The target is general odorant-binding protein 19d-like from Staphylinoidea, or possibly one domain of it. Its binding site is mostly helical, with hydrophobic side chains bordered by charged residues and loops.

Target sequence: MHYFTFVYVLVIATLASVQAEDNKVSKEKLREAAMIIVNDCKEKEGASDEDIAALKEHKLPKSEKGLCMIQCLYNTIKIMKDGKFNKAGAIEVSSQALKGDEAKLTKMKEVMNECEKEIGETTGCQVAKLITECIAKHGKEFGITIPHMKSM

The starting design is a three-helix minibinder of 77 residues: SDDDDDADDALSFFLRIFLFFTAAVAQAEELAEELGLELSEEEMQELIEQIMEQLEEILGDDPDSEEAREFWDEVFG

The predicted pose of the binder on its target:
Amino acid sequence: MHYFTFVYVLVIATLASVQAEDNKVSKEKLREAAMIIVNDCKEKEGASDEDIAALKEHKLPKSEKGLCMIQCLYNTIKIMKDGKFNKAGAIEVSSQALKGDEAKLTKMKEVMNECEKEIGETTGCQVAKLITECIAKHGKEFGITIPHMKSM
Amino acid sequence: SDDDDDADDALSFFLRIFLFFTAAVAQAEELAEELGLELSEEEMQELIEQIMEQLEEILGDDPDSEEAREFWDEVFG
Repeated sequence: MHYFTFVYVLVIATLASVQAEDNKVSKEKLREAAMIIVNDCKEKEGASDEDIAALKEHKLPKSEKGLCMIQCLYNTIKIMKDGKFNKAGAIEVSSQALKGDEAKLTKMKEVMNECEKEIGETTGCQVAKLITECIAKHGKEFGITIPHMKSM
Repeated sequence: SDDDDDADDALSFFLRIFLFFTAAVAQAEELAEELGLELSEEEMQELIEQIMEQLEEILGDDPDSEEAREFWDEVFG
């Protein structure tokens, strides 16, 4: 079962890769998909233009509704679930981003464990802020370099 | 100031993951629909992961380009 499924998925992913290269679809589709979810989260949570301005500079919004919008985005990538930090999801998506770097992967898992301890059973939109700040605090050991994201 | 930059970097890291994940989900759903496939949750997750990896290879990895900056500005409008 898993072997057949795994091979099948690899074939499908290969076909998708070829199509993306031929059609230059990647950047336009990336923008469209992201804009749909960003606008949905903004409307659902009632984020203000000031909250959006903070996000364009990759800064945490100060308002509760802005943090609720971040929670909506974090739910999308499964690092939050039911208003709480979802360690399993955070490890999963970060592992894909760190694929091939076992030292950083080990460190990332340690950071997520520490953040689960610090955040505990806290619930609500403020958890989006707690996750972000906790990862920043411990994540220096990640060795993750994201140059020039600061001005976006 | 330096501590503030660390929080900004962490947010940027997750926003990048958000960007590639949303695109991969959309493409996986479109591909499954085009091929008439009914994928289990596990199969869909594996497809999404493979597409994420290949989208990163195709789109390049220069987040510093003027094009990348303009792209993010439009996403957050």

Nothing here comes from experimental measurement; the structures and the effects on binding are all computational predictions.

Problem 1. What follows from changing binder Phe20 to Leu in helix 1?

Solution. The variant is a better predicted binder. Phe20 rests against target Leu30, whereas leucine only grazes it, and binder Val75 loses its contact with target Met35. The ring appears dispensable, although these contacts do not explain the gain. Leu20 is carried forward in the best design so far.

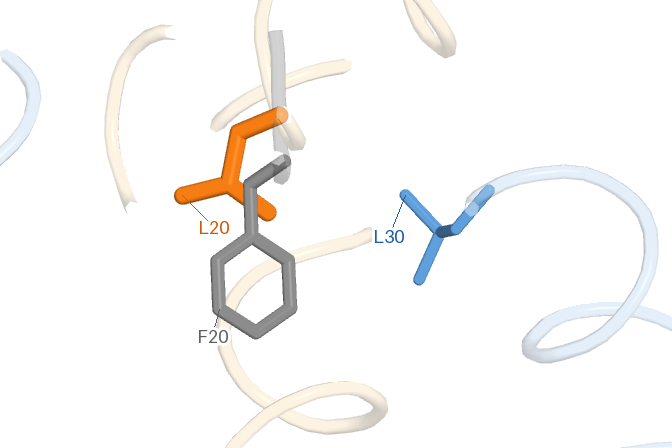
Binder Phe20 to Leu beside target Leu30, with the old side chain in gray, the new one in orange and the target in blue. These views use one predicted model apiece and draw its polar contacts as dashes; the text goes by what most predictions agree on, which may be fewer bonds.

Problem 2. How does the best design so far respond to changing Leu15 to Phe in helix 1?

Solution. Predicted affinity is far lower. Leu15 lies against target His58, but with phenylalanine the binder cannot be placed reliably. Both side chains are hydrophobic, so the likely difficulty is the size or shape of the rigid ring. Leucine stays.

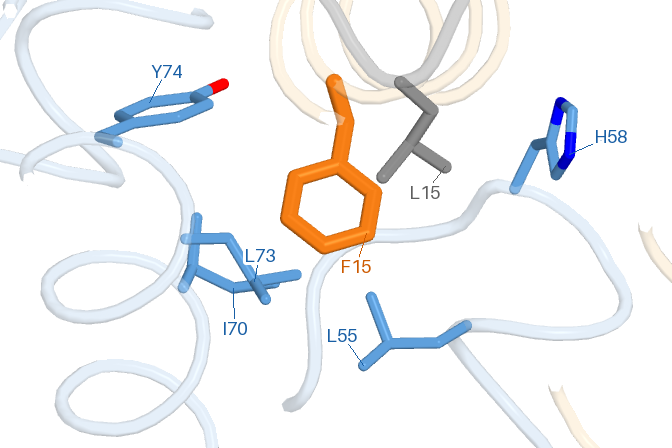
Binder Leu15 to Phe, overlaid on the earlier pose among target Leu55, His58, Ile70, Leu73 and Tyr74.

Problem 3. What happens on changing binder Phe13 to Asn in helix 1 and Leu39 to Val in the following loop?

Solution. The pair is expected to hurt greatly and is dropped. Phe13 covers target Ser94, Ala97 and Ile146, and Leu39 brushes target Tyr8; neither replacement keeps a lasting contact. The binder shifts, breaking the salt bridges from its Asp6 and Asp8 to target Lys140 and Lys59. A small polar amide plausibly cannot replace the ring's nonpolar surface, though the two changes are not separated.

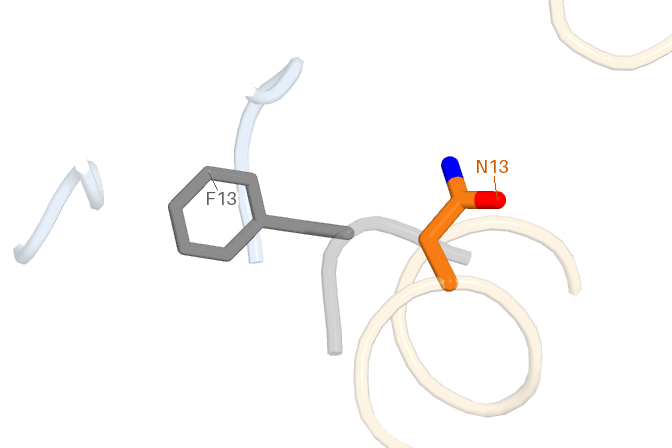
A close view of binder Phe13 to Asn.

Problem 4. How does a variant fare with Leu15 to Tyr in helix 1 and Glu43 to Tyr in helix 2?

Solution. It is a much poorer predicted binder, and neither change is kept. Position 15 trades packing against target His58 for a glancing contact with target Leu55, while position 43 skims target Asn23 instead of Tyr8. The binder moves, and its Phe13 leaves target Ser94 and Ala97. This again suggests that a ring fits badly at position 15, although Tyr43 may contribute.

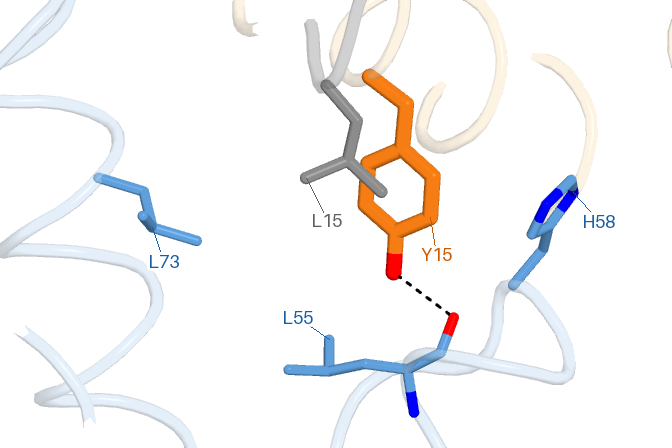
Binder Leu15 to Tyr with target Leu55, His58 and Leu73.

Problem 5. What is the effect of binder Leu15 to Asp together with Gln45 to Glu in helix 2?

Solution. Predicted affinity falls sharply, so both are discarded. Before the changes, Leu15 contacts target His58, and Gln45 hydrogen-bonds to target Lys78 and Glu92. The variant has no trustworthy pose, leaving only inference: Asp15 would bring charge into largely nonpolar surroundings, and Glu45 could repel target Glu92.

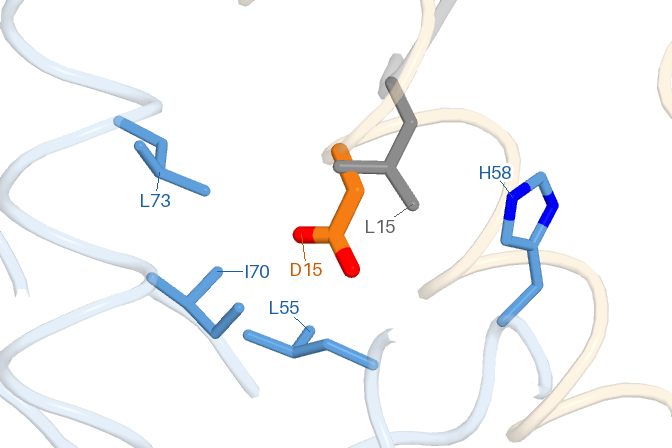
Binder Leu15 to Asp, overlaid on the earlier pose near target Leu55, His58, Ile70 and Leu73.

Problem 6. What does changing binder Ala26 to Leu in helix 1 do?

Solution. It is expected to hurt severely. Ala26 lightly touches target Ala33, and with leucine no dependable arrangement of the complex emerges. A light contact need not mean spare room, and the larger side chain may crowd the target helix. Alanine is retained.

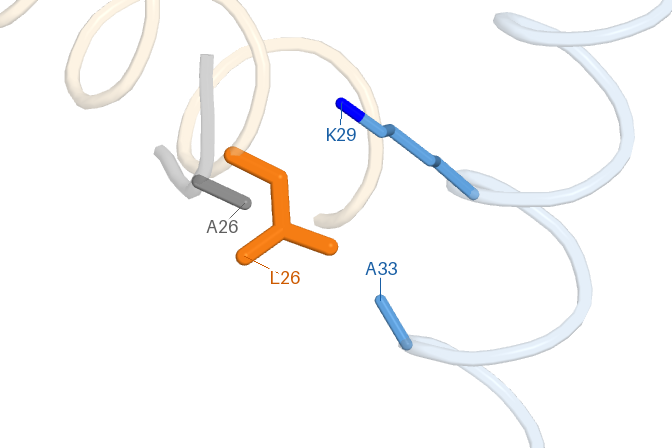
Binder Ala26 to Leu beside target Lys29 and Ala33.

Problem 7. What results from binder Phe13 to Lys plus Pro63 to Gln, in the loop before helix 3?

Solution. Predicted affinity is lower, and the variant is set aside. Of the ring's target partners, Ser94, Ala97 and Ile146, lysine keeps only a faint touch on Ile146. Pro63 sits against target His148, whereas Gln63 just reaches target His58. In the altered pose, binder Leu11 leaves target His58 and Lys59. Lost hydrophobic packing, a looser loop or both could be responsible.

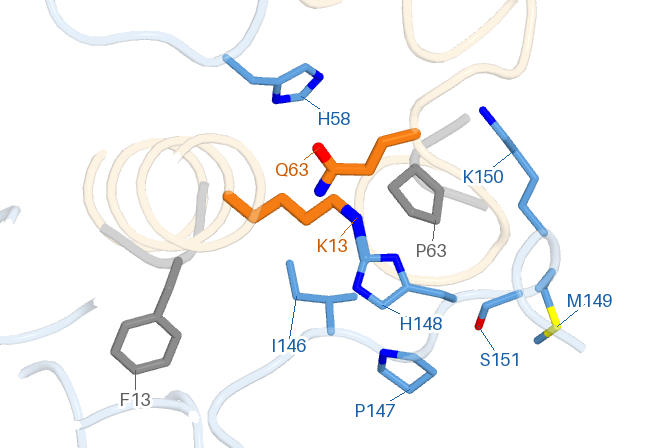
Binder Phe13 to Lys and Pro63 to Gln, with target His58 and the stretch from Ile146 to Ser151.

Problem 8. How does binder Ala23 to Asp, in helix 1, compare with the best design so far?

Solution. This is a far poorer predicted binder. The methyl group of Ala23 meets target Leu30, while the aspartate variant cannot be positioned with confidence. A carboxylate facing leucine would probably shed water without gaining a polar partner. Ala23 stays.

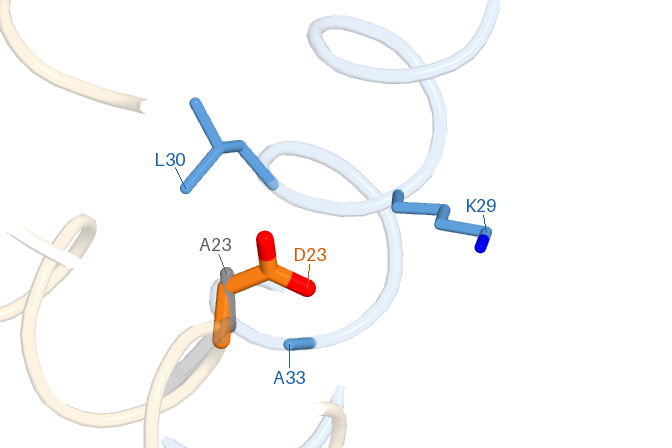
Binder Ala23 to Asp with target Lys29, Leu30 and Ala33.

Problem 9. Suppose the binder changes are Phe13 to His and, in helix 2, Leu55 to Met. What follows?

Solution. Together they are expected to hurt, and neither is adopted. Met55 makes fuller contact with target Leu30 than leucine does. His13, however, only grazes target His58 and Ile146, giving up Ser94 and Ala97, and the binder is displaced. The smaller, more polar ring may cost more than methionine returns.

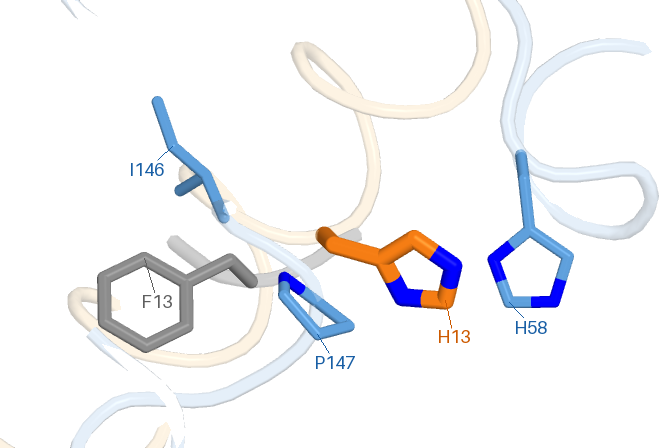
Binder Phe13 to His near target His58, Ile146 and Pro147.

Problem 10. What comes of binder Ala10 to Trp in helix 1 with Trp72 to Tyr in helix 3?

Solution. Predicted affinity is much lower, so the best design so far stands. Ala10 nestles against target Thr132 and Ala136; tryptophan spreads across Met108, Ala136, Gly139, Ile144 and Ile146. Tyr72 keeps the contact with target His58 and adds a hydrogen bond to the backbone of target Leu55. Yet the pose changes, pulling binder Ile17 off target Ile77 and binder Phe18 off target Ala34. The local gains may come at the expense of how helix 1 is seated.

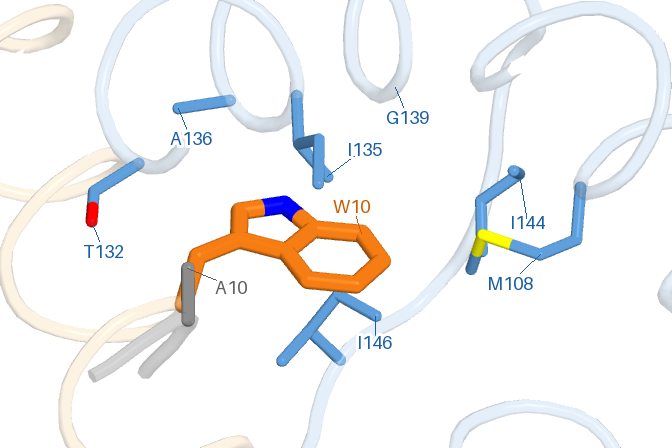
Binder Ala10 to Trp among target Met108, Thr132, Ala136, Ile144 and Ile146.

Problem 11. How do binder Asp9 to Glu, early in helix 1, and Leu55 to Ala affect the design?

Solution. They give a poorer predicted binder and are not kept. The longer acid contacts target Met149 instead of Ile146, and alanine loses leucine's slight touch on target Leu30. Binder Trp72 gains hydrogen bonds to the target backbone, but binder Leu11 and Leu15 both leave target His58. That lost packing may outweigh the gains, with either change as its source.

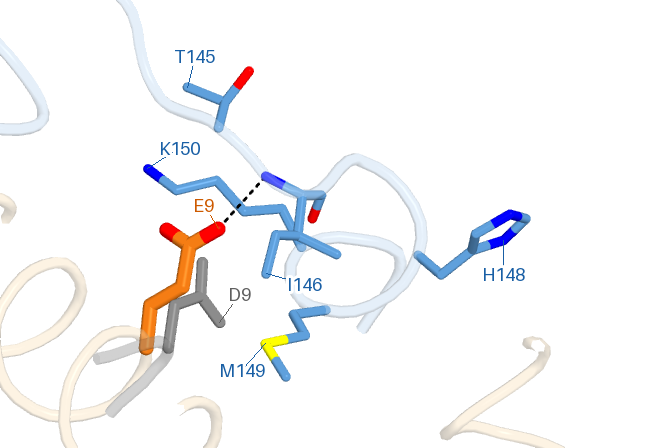
Binder Asp9 to Glu alongside target Ile146, His148 and Met149.

Problem 12. What is predicted for binder Leu11 to Phe in helix 1?

Solution. The change is expected to hurt. Phenylalanine preserves leucine's contacts with target His58, Lys59 and Leu60 and also reaches target Leu55 and Ile70, while binder Phe13 slips off target Ser94. The contacts give no clear explanation, though the extra bulk may unsettle neighboring packing. Leu11 remains.

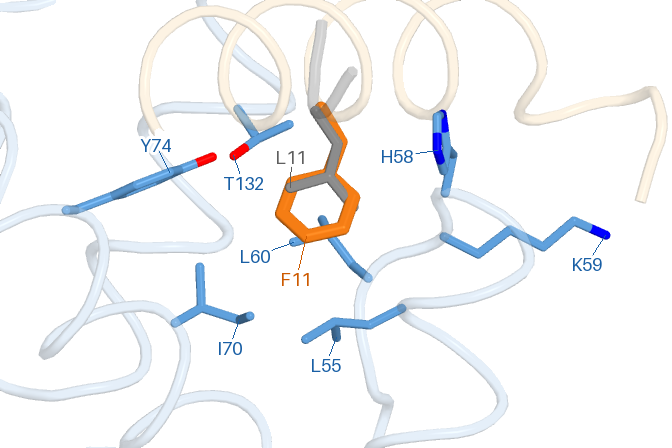
Binder Leu11 to Phe with target Leu55, His58, Lys59, Leu60 and Ile70.

Problem 13. What if binder helix 1 carries both Asp6 to Glu and Phe13 to Tyr?

Solution. The result is a far poorer predicted binder, and both are dropped. Glu6 maintains the salt bridge to target Lys140, without aspartate's packing. Tyr13 contacts target Ile146 and Pro147 but no longer Ser94 or Ala97, and as the binder shifts its Ala10 leaves target Ala136. Every replacement so far at position 13 is more polar than phenylalanine and accompanies a shifted pose. That suggests a nonpolar preference, although each comes with a second change.

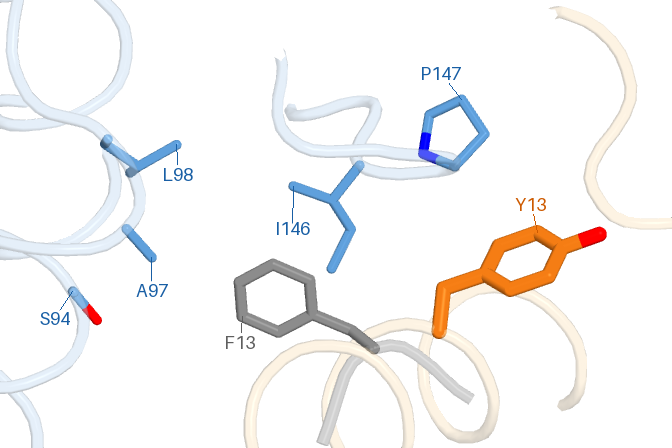
Binder Phe13 to Tyr among target Ser94, Ala97, Leu98, Ile146 and Pro147.

Problem 14. How does binder Leu15 to Phe fare when paired with Glu43 to Val?

Solution. Predicted affinity is far lower than for the best design so far, which is retained. Phe15 contacts target Leu55, Ile70 and Leu73 in place of His58, and Val43 loses a marginal contact with target Tyr8. The ring finds hydrophobic partners, but in a different pose that takes binder Phe13 away from target Ser94 and Ala97. Since Phe15 alone also fares badly, it is the likelier cause.

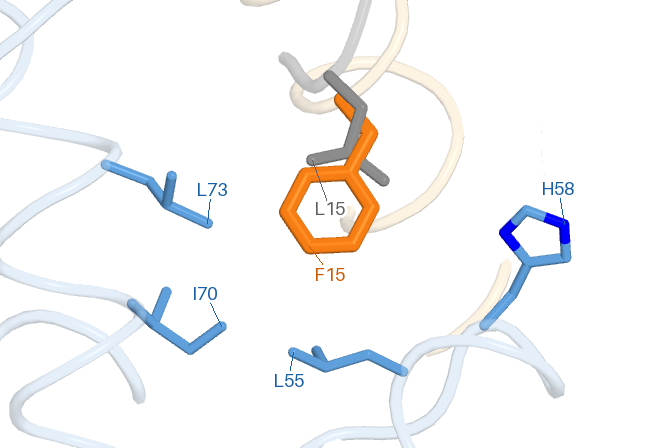
Binder Leu15 to Phe beside target Leu55, His58, Ile70 and Leu73.

Problem 15. What do binder Leu11 to Arg and Leu55 to His do together?

Solution. They are expected to hurt a great deal and are discarded. Arg11 keeps target Leu60 but exchanges His58 and Lys59 for Thr132 and Glu133. His55 lies against target Ser26, Lys27 and Leu30, where leucine only brushes Leu30. The binder repositions, separating its Phe13 from target Ser94 and Ala97 and its Phe14 from target Tyr74. The new contacts probably fail to repay this disturbed aromatic packing.

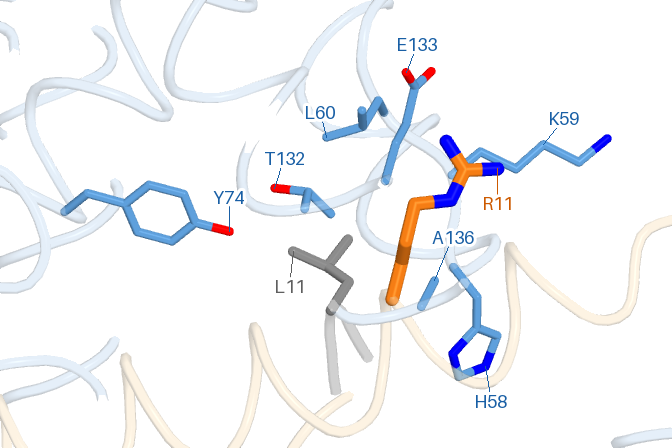
Binder Leu11 to Arg with target His58, Lys59, Leu60, Thr132 and Glu133.

Problem 16. What is the outcome of binder Glu30 to Asp in helix 1 and Glu56 to Tyr in helix 2?

Solution. Predicted affinity drops steeply, and both glutamates stay. Glu30 forms a salt bridge with target Lys29, and Glu56 skims target Gln96 and Ala97. The variant yields no reliable pose to compare. A shorter acid might miss the lysine, or tyrosine might crowd its neighbors, but the cause is unresolved.

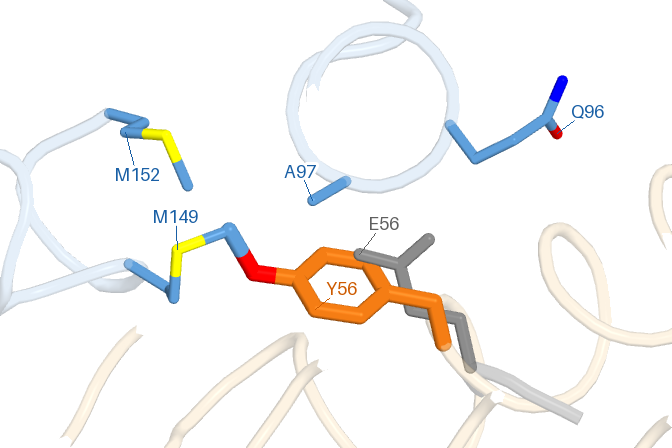
Binder Glu56 to Tyr near target Gln96, Ala97, Met149 and Met152.

Problem 17. What happens with binder Phe21 to Arg in helix 1 and Glu49 to Ala in helix 2?

Solution. Predicted affinity is far higher, and both changes are carried forward. Phe21 rests on target Thr76 and Ile77. Arginine instead forms a salt bridge with target Glu92, hydrogen-bonds to Gln96 and lies along Val93, although it also nears the positive charge of target Lys78. Ala49 still contacts target Gln96, giving up a backbone hydrogen bond but removing an acid from beside target Glu92. Elsewhere, binder Phe13 trades target Ser94 and Ala97 for Met108, and binder Glu41 approaches the like-charged target Glu92. Better overall charge matching is a plausible reason for the gain, but neither change can be credited alone.

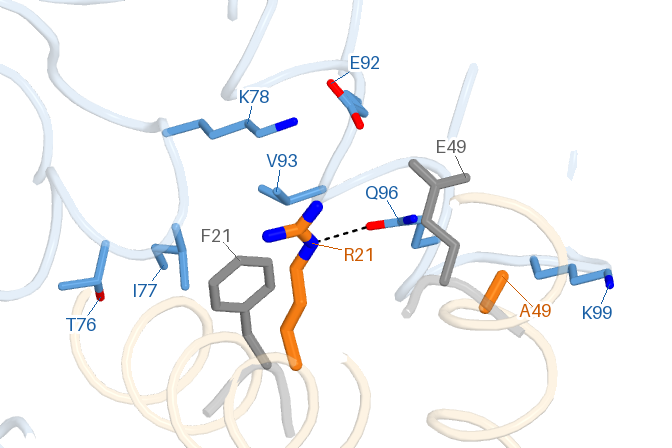
Binder Phe21 to Arg and Glu49 to Ala, with target Thr76, Ile77, Lys78, Glu92, Val93 and Gln96.

The best design overall combines Phe20 to Leu, Phe21 to Arg and Glu49 to Ala. It is a far better predicted binder than the starting design, and its interface is modelled with confidence.

Final sequence: SDDDDDADDALSFFLRIFLLRTAAVAQAEELAEELGLELSEEEMQELIAQIMEQLEEILGDDPDSEEAREFWDEVFG

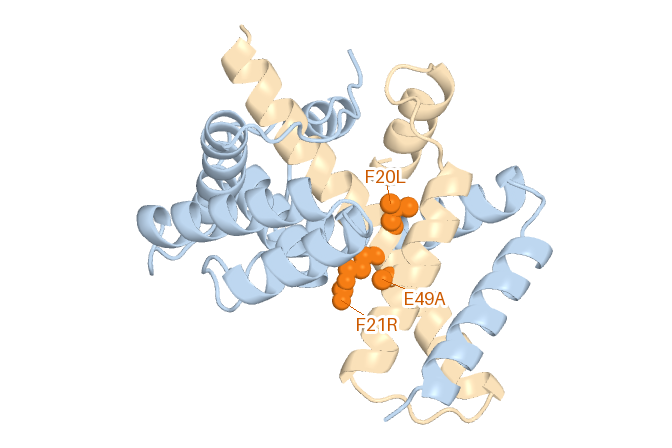
The whole final complex, with the target in pale blue, the binder in pale orange and the side chains that differ from the start as orange spheres.

Against this target, the predictions favor a closely fitted hydrophobic face on binder helix 1. Leucine suits positions 11 and 15, beside target His58, and phenylalanine suits position 13, which finishes against target Leu98, Met108 and Ile146. Binder Phe14, Ile17 and Phe18 extend that face toward target Tyr74, Val93 and Leu73, respectively, though no variant tests them. Alanine is favored over the replacements tried at positions 23 and 26, and less certainly at 10, while leucine is preferred to phenylalanine at 20. Near target Glu92 and Gln96, the favored combination is arginine at binder position 21 with a small neutral residue at 49.

The predictions argue against aromatic rings at binder positions 11 and 15, an acid at 23 and extra bulk at 26. Paired changes also cast doubt on polar residues at 13, charge at 11 or 15, and tryptophan at 10. Keeping helix 1 seated and matching nearby charges appears to matter more than enlarging side chains to reach new partners.